The target is a (2Fe-2S) ferredoxin domain-containing protein from a Spirochaetales bacterium: MNGRKIVIEVCMGSSCFSRGNKRNLELLQEYLRQENLEHLVDLRGRLCSGSCKKGPNITIDGHLYSGVTPSLLKTLLETLRNGKGTEHG

The starting design is a 91-residue minibinder: HDDERIPKDELVAALEKLQGKYIEEVKKNKYLTESEIKLYIEIAEEFIDDVYDKVDDNGGKITLKEYEKYIKDFKDMYNFFVKIYERRRKQ

This is the structural model for those sequences.
């Protein structure tokens, strides 16, 4: 439990950023702040090599999600908050 | 004036000027690691390269609205990038 953070990487390449990851990053940071989860997440920028055409891309704990809409992002974050997609920790 | 088409070279020059400014800013930012500074530089370069590709496909010109969008997106990308790291490390 102690010391484990969820690593979330947001692709900031021009295609991903313009196709929705700017908005996704805003929503992600606001959600983490509002839910008091900032200390549990290691949020990082990333440049997606060769995958921007499938974008916008976000990686959560090593799992790549492509075509991330705000609706999908909210679902993923609620799953992380509730622990359904992660182990106890 | 109507919304005139703007030459590709004008947008690229403006972005390169912003790039130079923002690279200096990230190098001075004590909350970013060397690897994160290098990452920003790569992201900024990729952005400008992508603009080159798109403008060439459009006969070398864009609308004023498109010009303003690219400038804003580049500025936003810089601000959002540094915010990821500064917010957590200033505590």
């Amino acid at each position: 439990m102690n010391g484990r953070k969820i690593v979330i990487e947001v692709c900031m390449g021009s295609s991903c950023f313009s196709r929705g990851n700017k908005r996704n990053l805003e929503l992600l940071q606001e959600y983490l702040r509002q839910e008091n989860l900032e200390h549990l997440v290691d949020l990082r920028g990333r440049l997606c090599s060769g995958s921007c055409k499938k974008g916008p891309n976000i990686t959560i704990d090593g799992h790549l999600y492509s075509g991330v809409t705000p609706s999908l992002l909210k679902t993923l974050l609620e799953t992380l908050r509730n622990g359904k997609g992660t182990e106890h920790g | 004036h109507d919304d005139e088409r703007i030459p590709k070279d004008e947008l690229v020059a403006a972005l390169e000027k912003l790039q130079g400014k923002y690279i200096e800013e990230v190098k001075k930012n004590k909350y970013l690691t060397e690897s994160e500074i290098k990452l920003y530089i790569e992201i900024a370069e990729e952005f400008i390269d992508d603009v080159y590709d798109k403008v060439d496909d459009n006969g070398g010109k864009i609308t004023l609205k498109e010009y303003e969008k690219y400038i804003k997106d580049f500025k936003d990308m810089y601000n959002f990038f540094v915010k990821i790291y500064e917010r957590r490390r200033k505590q």

The site spans the target's loop residues M12, G13 and L47, helical residues including S14, F17, K22, L25 and E26, and the strand from L43 to R46. Binder helix 2 lies against target M12, S14 and L47, while helix 3 runs from F17 and K22 across to the strand. All structures and binding effects described here come from prediction rather than measurement.

Each variant makes substitutions in the reference, the best binder so far, and is compared with it.

D9->A + F80->L appears beneficial to predicted binding. Position 9, in helix 1, has no steady target contact with either side chain. In helix 3, L80 keeps the phenylalanine's packing against target F17, L25 and E26 but gives up K22, while binder K83 and R87 gain contacts nearby. A smaller hydrophobic residue may let the helix settle differently, though neither substitution is tested alone. Both enter the reference.

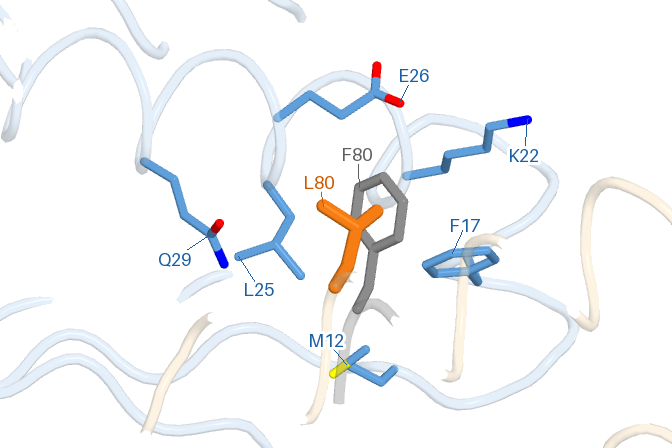
F80->L near target F17, K22, L25 and E26, with the old side chain gray, the new one orange and target residues blue. In every panel, a dashed line is a polar contact in that particular model; the description keeps to bonds found in a majority of the models.

Against the target, the F81->L + R88->V form is predicted to perform far worse than the reference. Both positions are in helix 3. L81 still touches target M12, but V88 loses the arginine's salt bridge to D42, and binder I84 slips off target R44. Either the lost charge pair or the smaller side chain at 81 could be responsible.

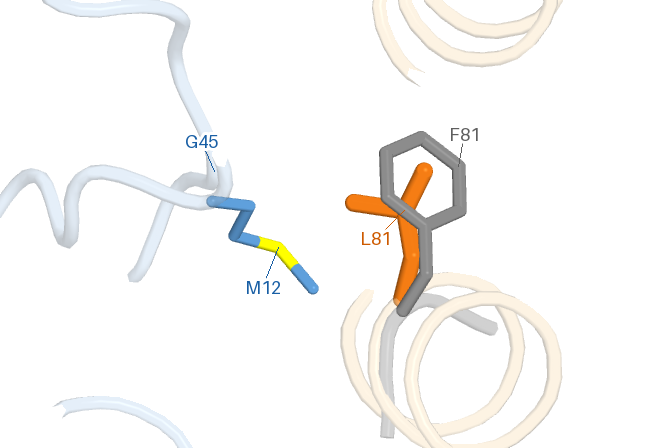
F81->L beside target M12 and G45.

With K72->Y + R88->Y in place, the target is expected to be engaged less well than by the reference. Y72, in helix 3, removes a like-charge approach to target K22 but hardly reaches it. Y88 trades the D42 salt bridge for packing on target L32, E38, V41 and L43. Relieving repulsion and adding packing both sound helpful, yet together they do not pay here.

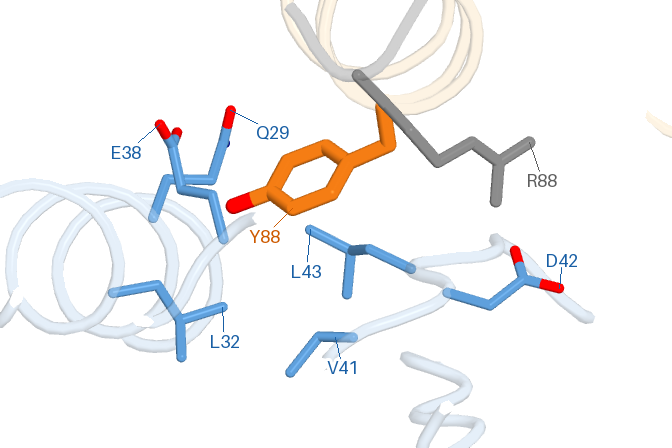
R88->Y among target L32, E38, V41, D42 and L43.

On this prediction, I23->V + Y85->H would make binding about the same. Position 23 in helix 1 stays clear of the target. In helix 3, H85 preserves the tyrosine's hydrogen bond to the target G45 backbone and packs on R44, suggesting that another polar ring can do this job. The reference is unchanged.

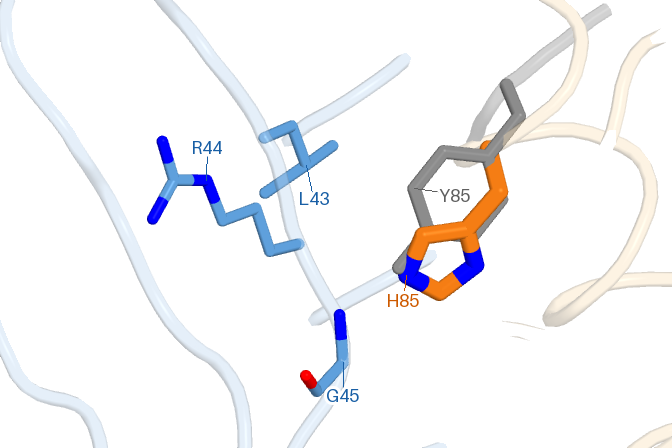
Y85->H alongside target L43, R44 and G45.

F81->R + I84->L appears to impair predicted binding severely. The variant has no reliable bound arrangement, so its contacts cannot be read. In the reference, F81 rests on target M12, and I84 on L25, L43 and R44. Forcing a charge into this largely hydrophobic patch is a plausible cause, although leucine's different branching may also matter.

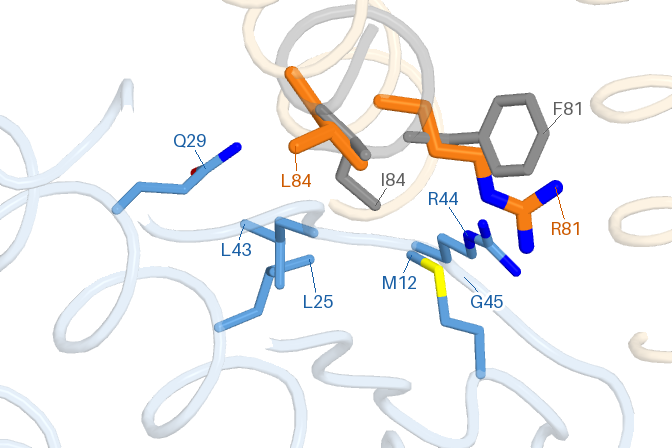
F81->R + I84->L near target M12, L25, L43 and R44.

With L80->D + R88->L, computed binding weakens greatly. D80 forms a salt bridge with target K22, but it sits near the negative E26 and loses the packing on L25. Binder D73 and D76 lose their own bridges to K22, so the new pair seems merely to displace existing ones. Meanwhile, L88 exchanges the D42 bridge for contact with target L43.

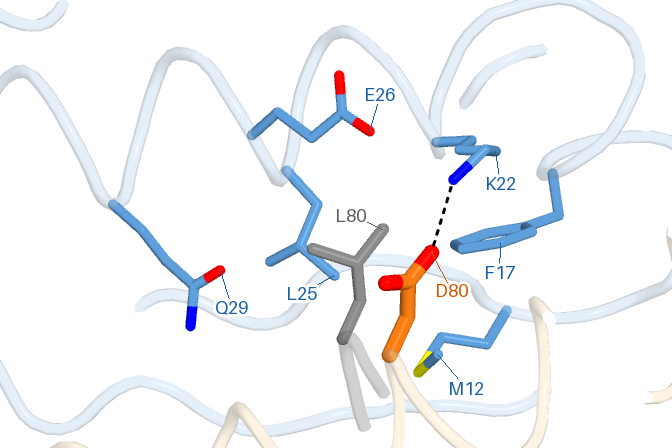
L80->D among target F17, K22, L25 and E26.

L39->E + R88->A appears beneficial in the prediction. In helix 2, E39 retains the leucine's packing on target R46 and adds a hydrogen bond to the L47 backbone; its negative charge should also suit the neighboring arginine. A88 makes no lasting contact, so the D42 salt bridge is dispensable in this setting. That casts more suspicion on F81->L in the earlier pairing with R88->V. E39 and A88 both join the reference.

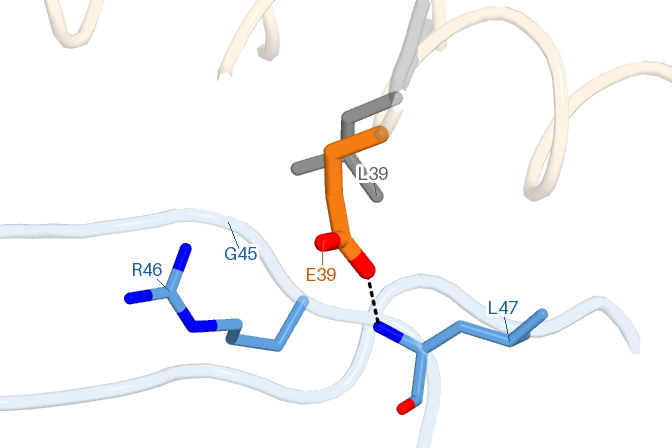
L39->E next to target G45, R46 and L47.

The D50->Y + Y85->F form performs far worse against the modelled target than the reference does. In helix 2, Y50 packs on target S14 and S15 but loses the aspartate's hydrogen bond to S14. F85, lacking a hydroxyl, loses the bond to the G45 backbone and the packing on R44. These polar anchors probably matter, though their shares cannot be separated.

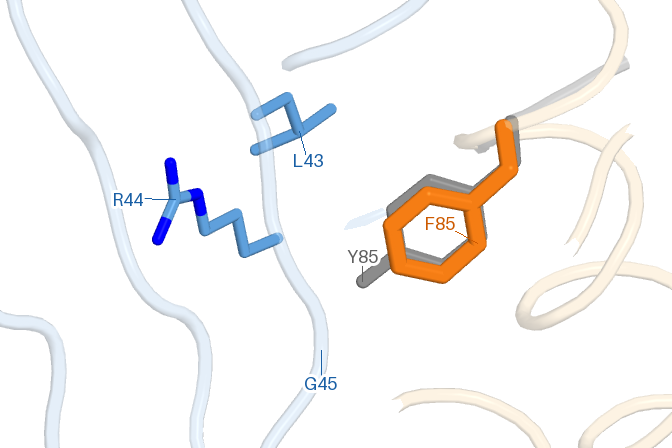
Y85->F alongside target L43, R44 and G45.

With E46->D + I84->Y in place, predicted engagement is far poorer than with the reference. D46, in helix 2, keeps its bond to the target S14 backbone and its packing on L47, but no longer touches G13. Y84 leaves target L25 and R44 and reaches toward Q29, L32 and E38, hydrogen bonding to the E38 and V41 backbones. Binder Y85 loses its hold on R44 and G45, suggesting that the bulky ring displaces its neighbor.

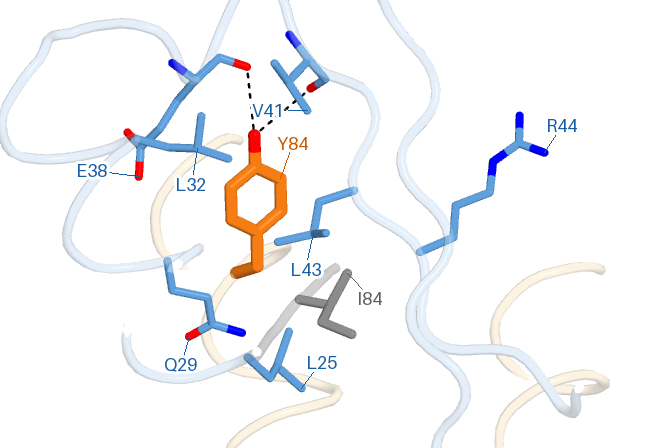
I84->Y among target L25, Q29, L32, E38, V41, L43 and R44.

On this prediction, E46->D + I84->V would make binding weaker. D46 behaves as before, while V84 keeps the isoleucine's partners, target L25, L43 and R44. The loss could reflect either shortened side chain. Because this variant and the previous one differ only at 84, their comparison does show that valine is better tolerated there than tyrosine.

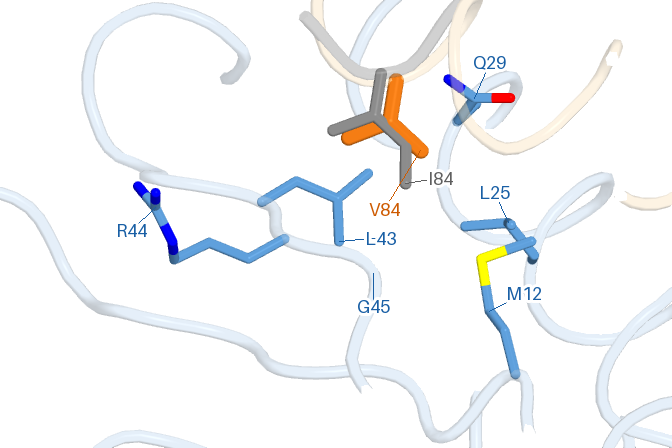
I84->V facing target L25, L43 and R44.

E42->K + D76->E appears to have little effect on computed binding. Position 42 in helix 2 only grazes target L47 with either charge. In helix 3, E76 still packs on target F17 and K22 but loses the salt bridge, while binder K72 no longer approaches the like-charged K22. These effects may be small or may cancel. Neither substitution is kept.

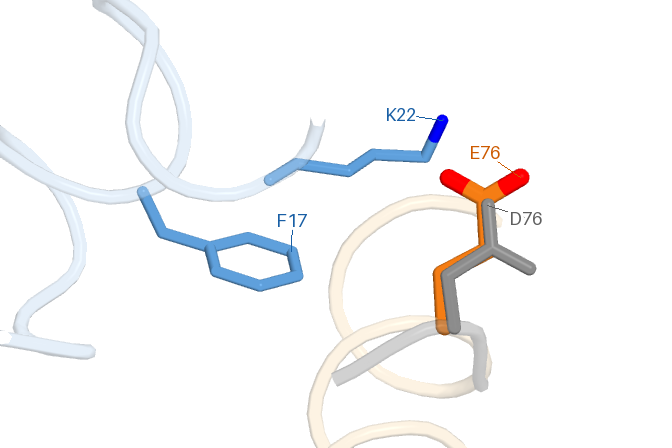
D76->E beside target F17 and K22.

With M77->V + K83->L, predicted binding holds steady. Both sit in helix 3, where V77 maintains the methionine's packing on target F17 and L83 rests on Q29, which the lysine only brushes. A smaller nonpolar residue seems sufficient at 77, and the reference stays as it is.

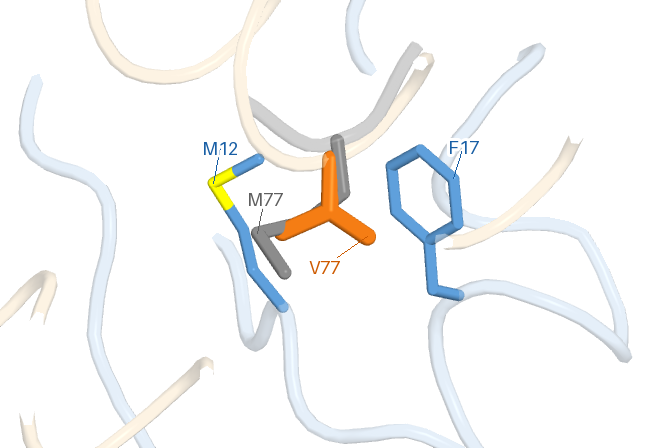
M77->V near target M12 and F17.

M77->E + F81->M appears strongly detrimental to predicted binding, and no dependable complex emerges. In the reference, M77 covers target F17, while F81 covers M12 and G45. A carboxylate would be costly to bury against F17, and methionine lacks the broad, rigid face of phenylalanine. Either could account for the loss.

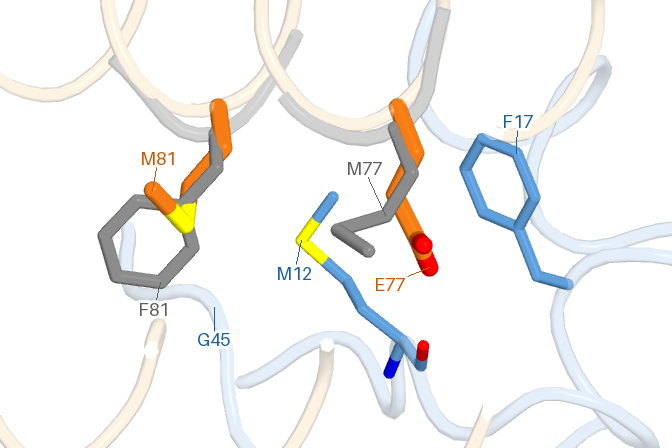
M77->E + F81->M laid onto the reference pose, near target M12, F17 and G45.

Against the target, the H1->S + F47->W form is computed to perform better than the reference. Position 1 lies in a loop with no steady target contact. In helix 2, F47 packs only on target S14, whereas W47 also covers G13 and F17 and hydrogen bonds to the M12 backbone. Binder M77 gains contact with M12, and E46 gains a bond to S14. The indole, combining a wide surface with an NH donor, is the likelier source of the gain. Both substitutions pass into the reference.

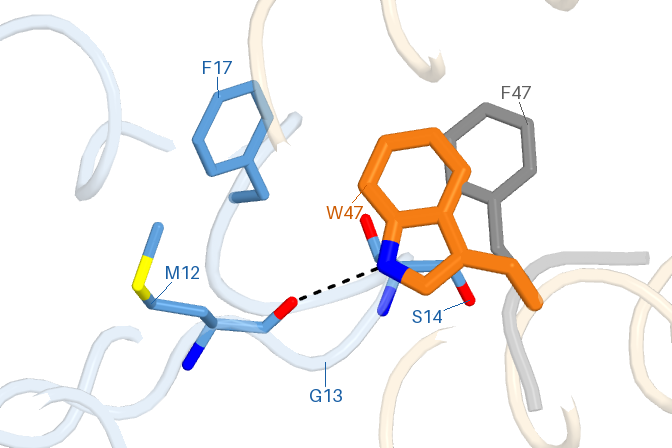
F47->W against target M12, G13, S14 and F17.

With W47->H + R87->E in place, the target is predicted to be engaged about as well as by the reference. H47 keeps the tryptophan's packing and M12 backbone bond and adds a bond to the target S14 backbone, although binder E46 loses one to S14. In helix 3, E87 brings a like charge near target E38, which the arginine scarcely touches. Ring size may matter less at 47 than hydrogen bonding. The reference is retained.

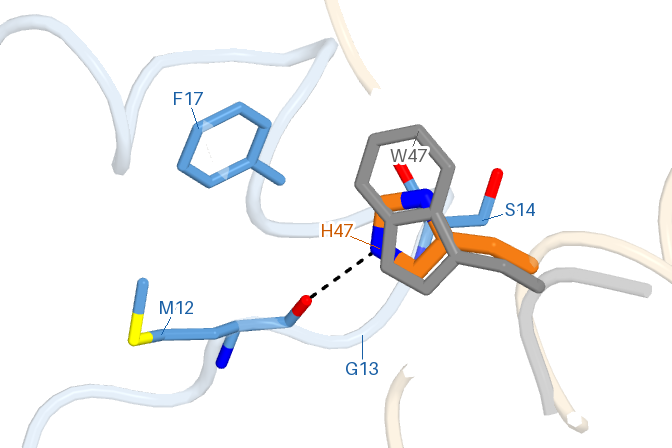
W47->H against target M12, G13, S14 and F17.

On this prediction, E36->D + I43->E would make binding much weaker, with no trustworthy placement on the target. In the reference's helix 2, E36 forms a salt bridge with target R44, and I43 packs on M12, R46 and L47. The shorter acid may fall short of R44, while E43 would put a charge against the nonpolar M12 and L47.

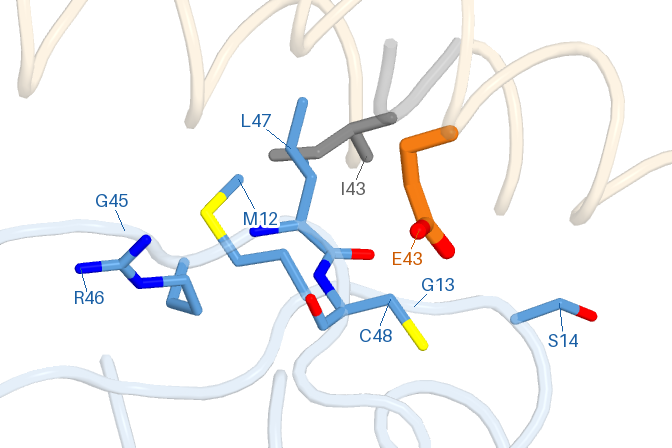
I43->E near target M12, R46 and L47.

E45->D + L80->F appears to leave predicted binding essentially unchanged. Position 45 in helix 2 makes no steady contact either way. F80 adds target K22 and L25 to the leucine's current partners, F17 and E26, without evident benefit. Both hydrophobic residues therefore seem acceptable here, which cautions against crediting the first variant's gain to leucine alone. The reference stands.

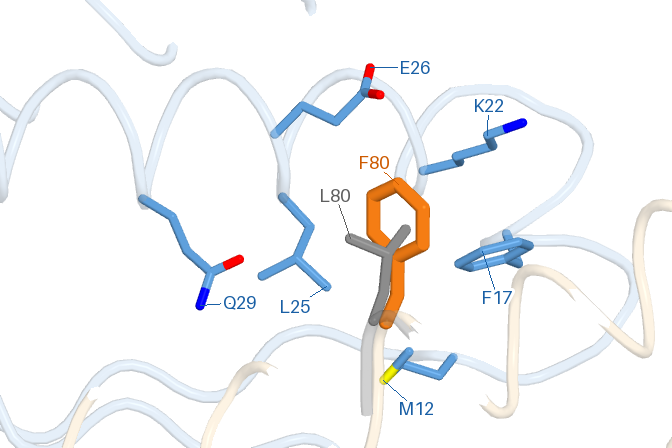
L80->F among target F17, K22, L25 and E26.

The best design overall carries H1->S + D9->A + L39->E + F47->W + F80->L + R88->A. It is predicted to bind far better than the starting design, with a confidently modelled interface: SDDERIPKAELVAALEKLQGKYIEEVKKNKYLTESEIKEYIEIAEEWIDDVYDKVDDNGGKITLKEYEKYIKDFKDMYNLFVKIYERARKQ

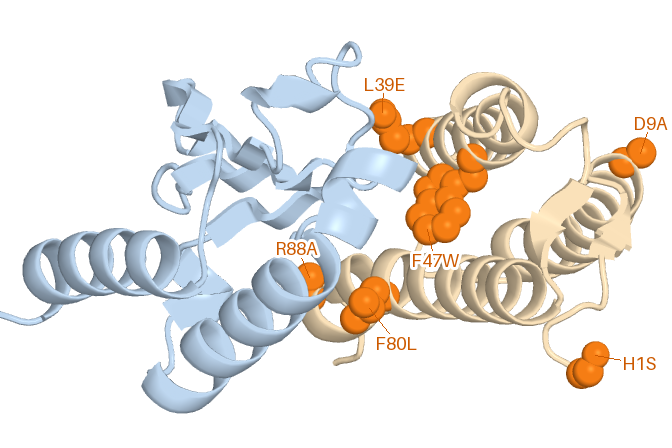
The final complex, with the target pale blue, the binder pale orange and side chains that differ from the start as orange spheres.

The predictions favor a hydrophobic core over target M12, F17, L25, L43 and L47. The binder supplies it with isoleucine at 43, methionine or valine at 77, leucine or phenylalanine at 80, phenylalanine at 81 and isoleucine at 84. Every variant that puts a charge at 43, 77, 80 or 81 fares far worse, as does every one that replaces F81, although each carries a second substitution. Tyrosine at 84 is also best avoided.

Around that core, the predictions favor side chains that hydrogen bond to the target, especially its backbone: glutamate at 39 for L47, tryptophan or histidine at 47 for M12, and tyrosine or histidine at 85 for G45. Binder E46 and D50 at target S14 are worth preserving, along with E36 and E39 opposite target R44 and R46. Positions 42, 83 and 87 seem more permissive, and 88 needs no contact at all. Avoid trading core packing or these polar anchors for extra contacts out toward target L32 and E38.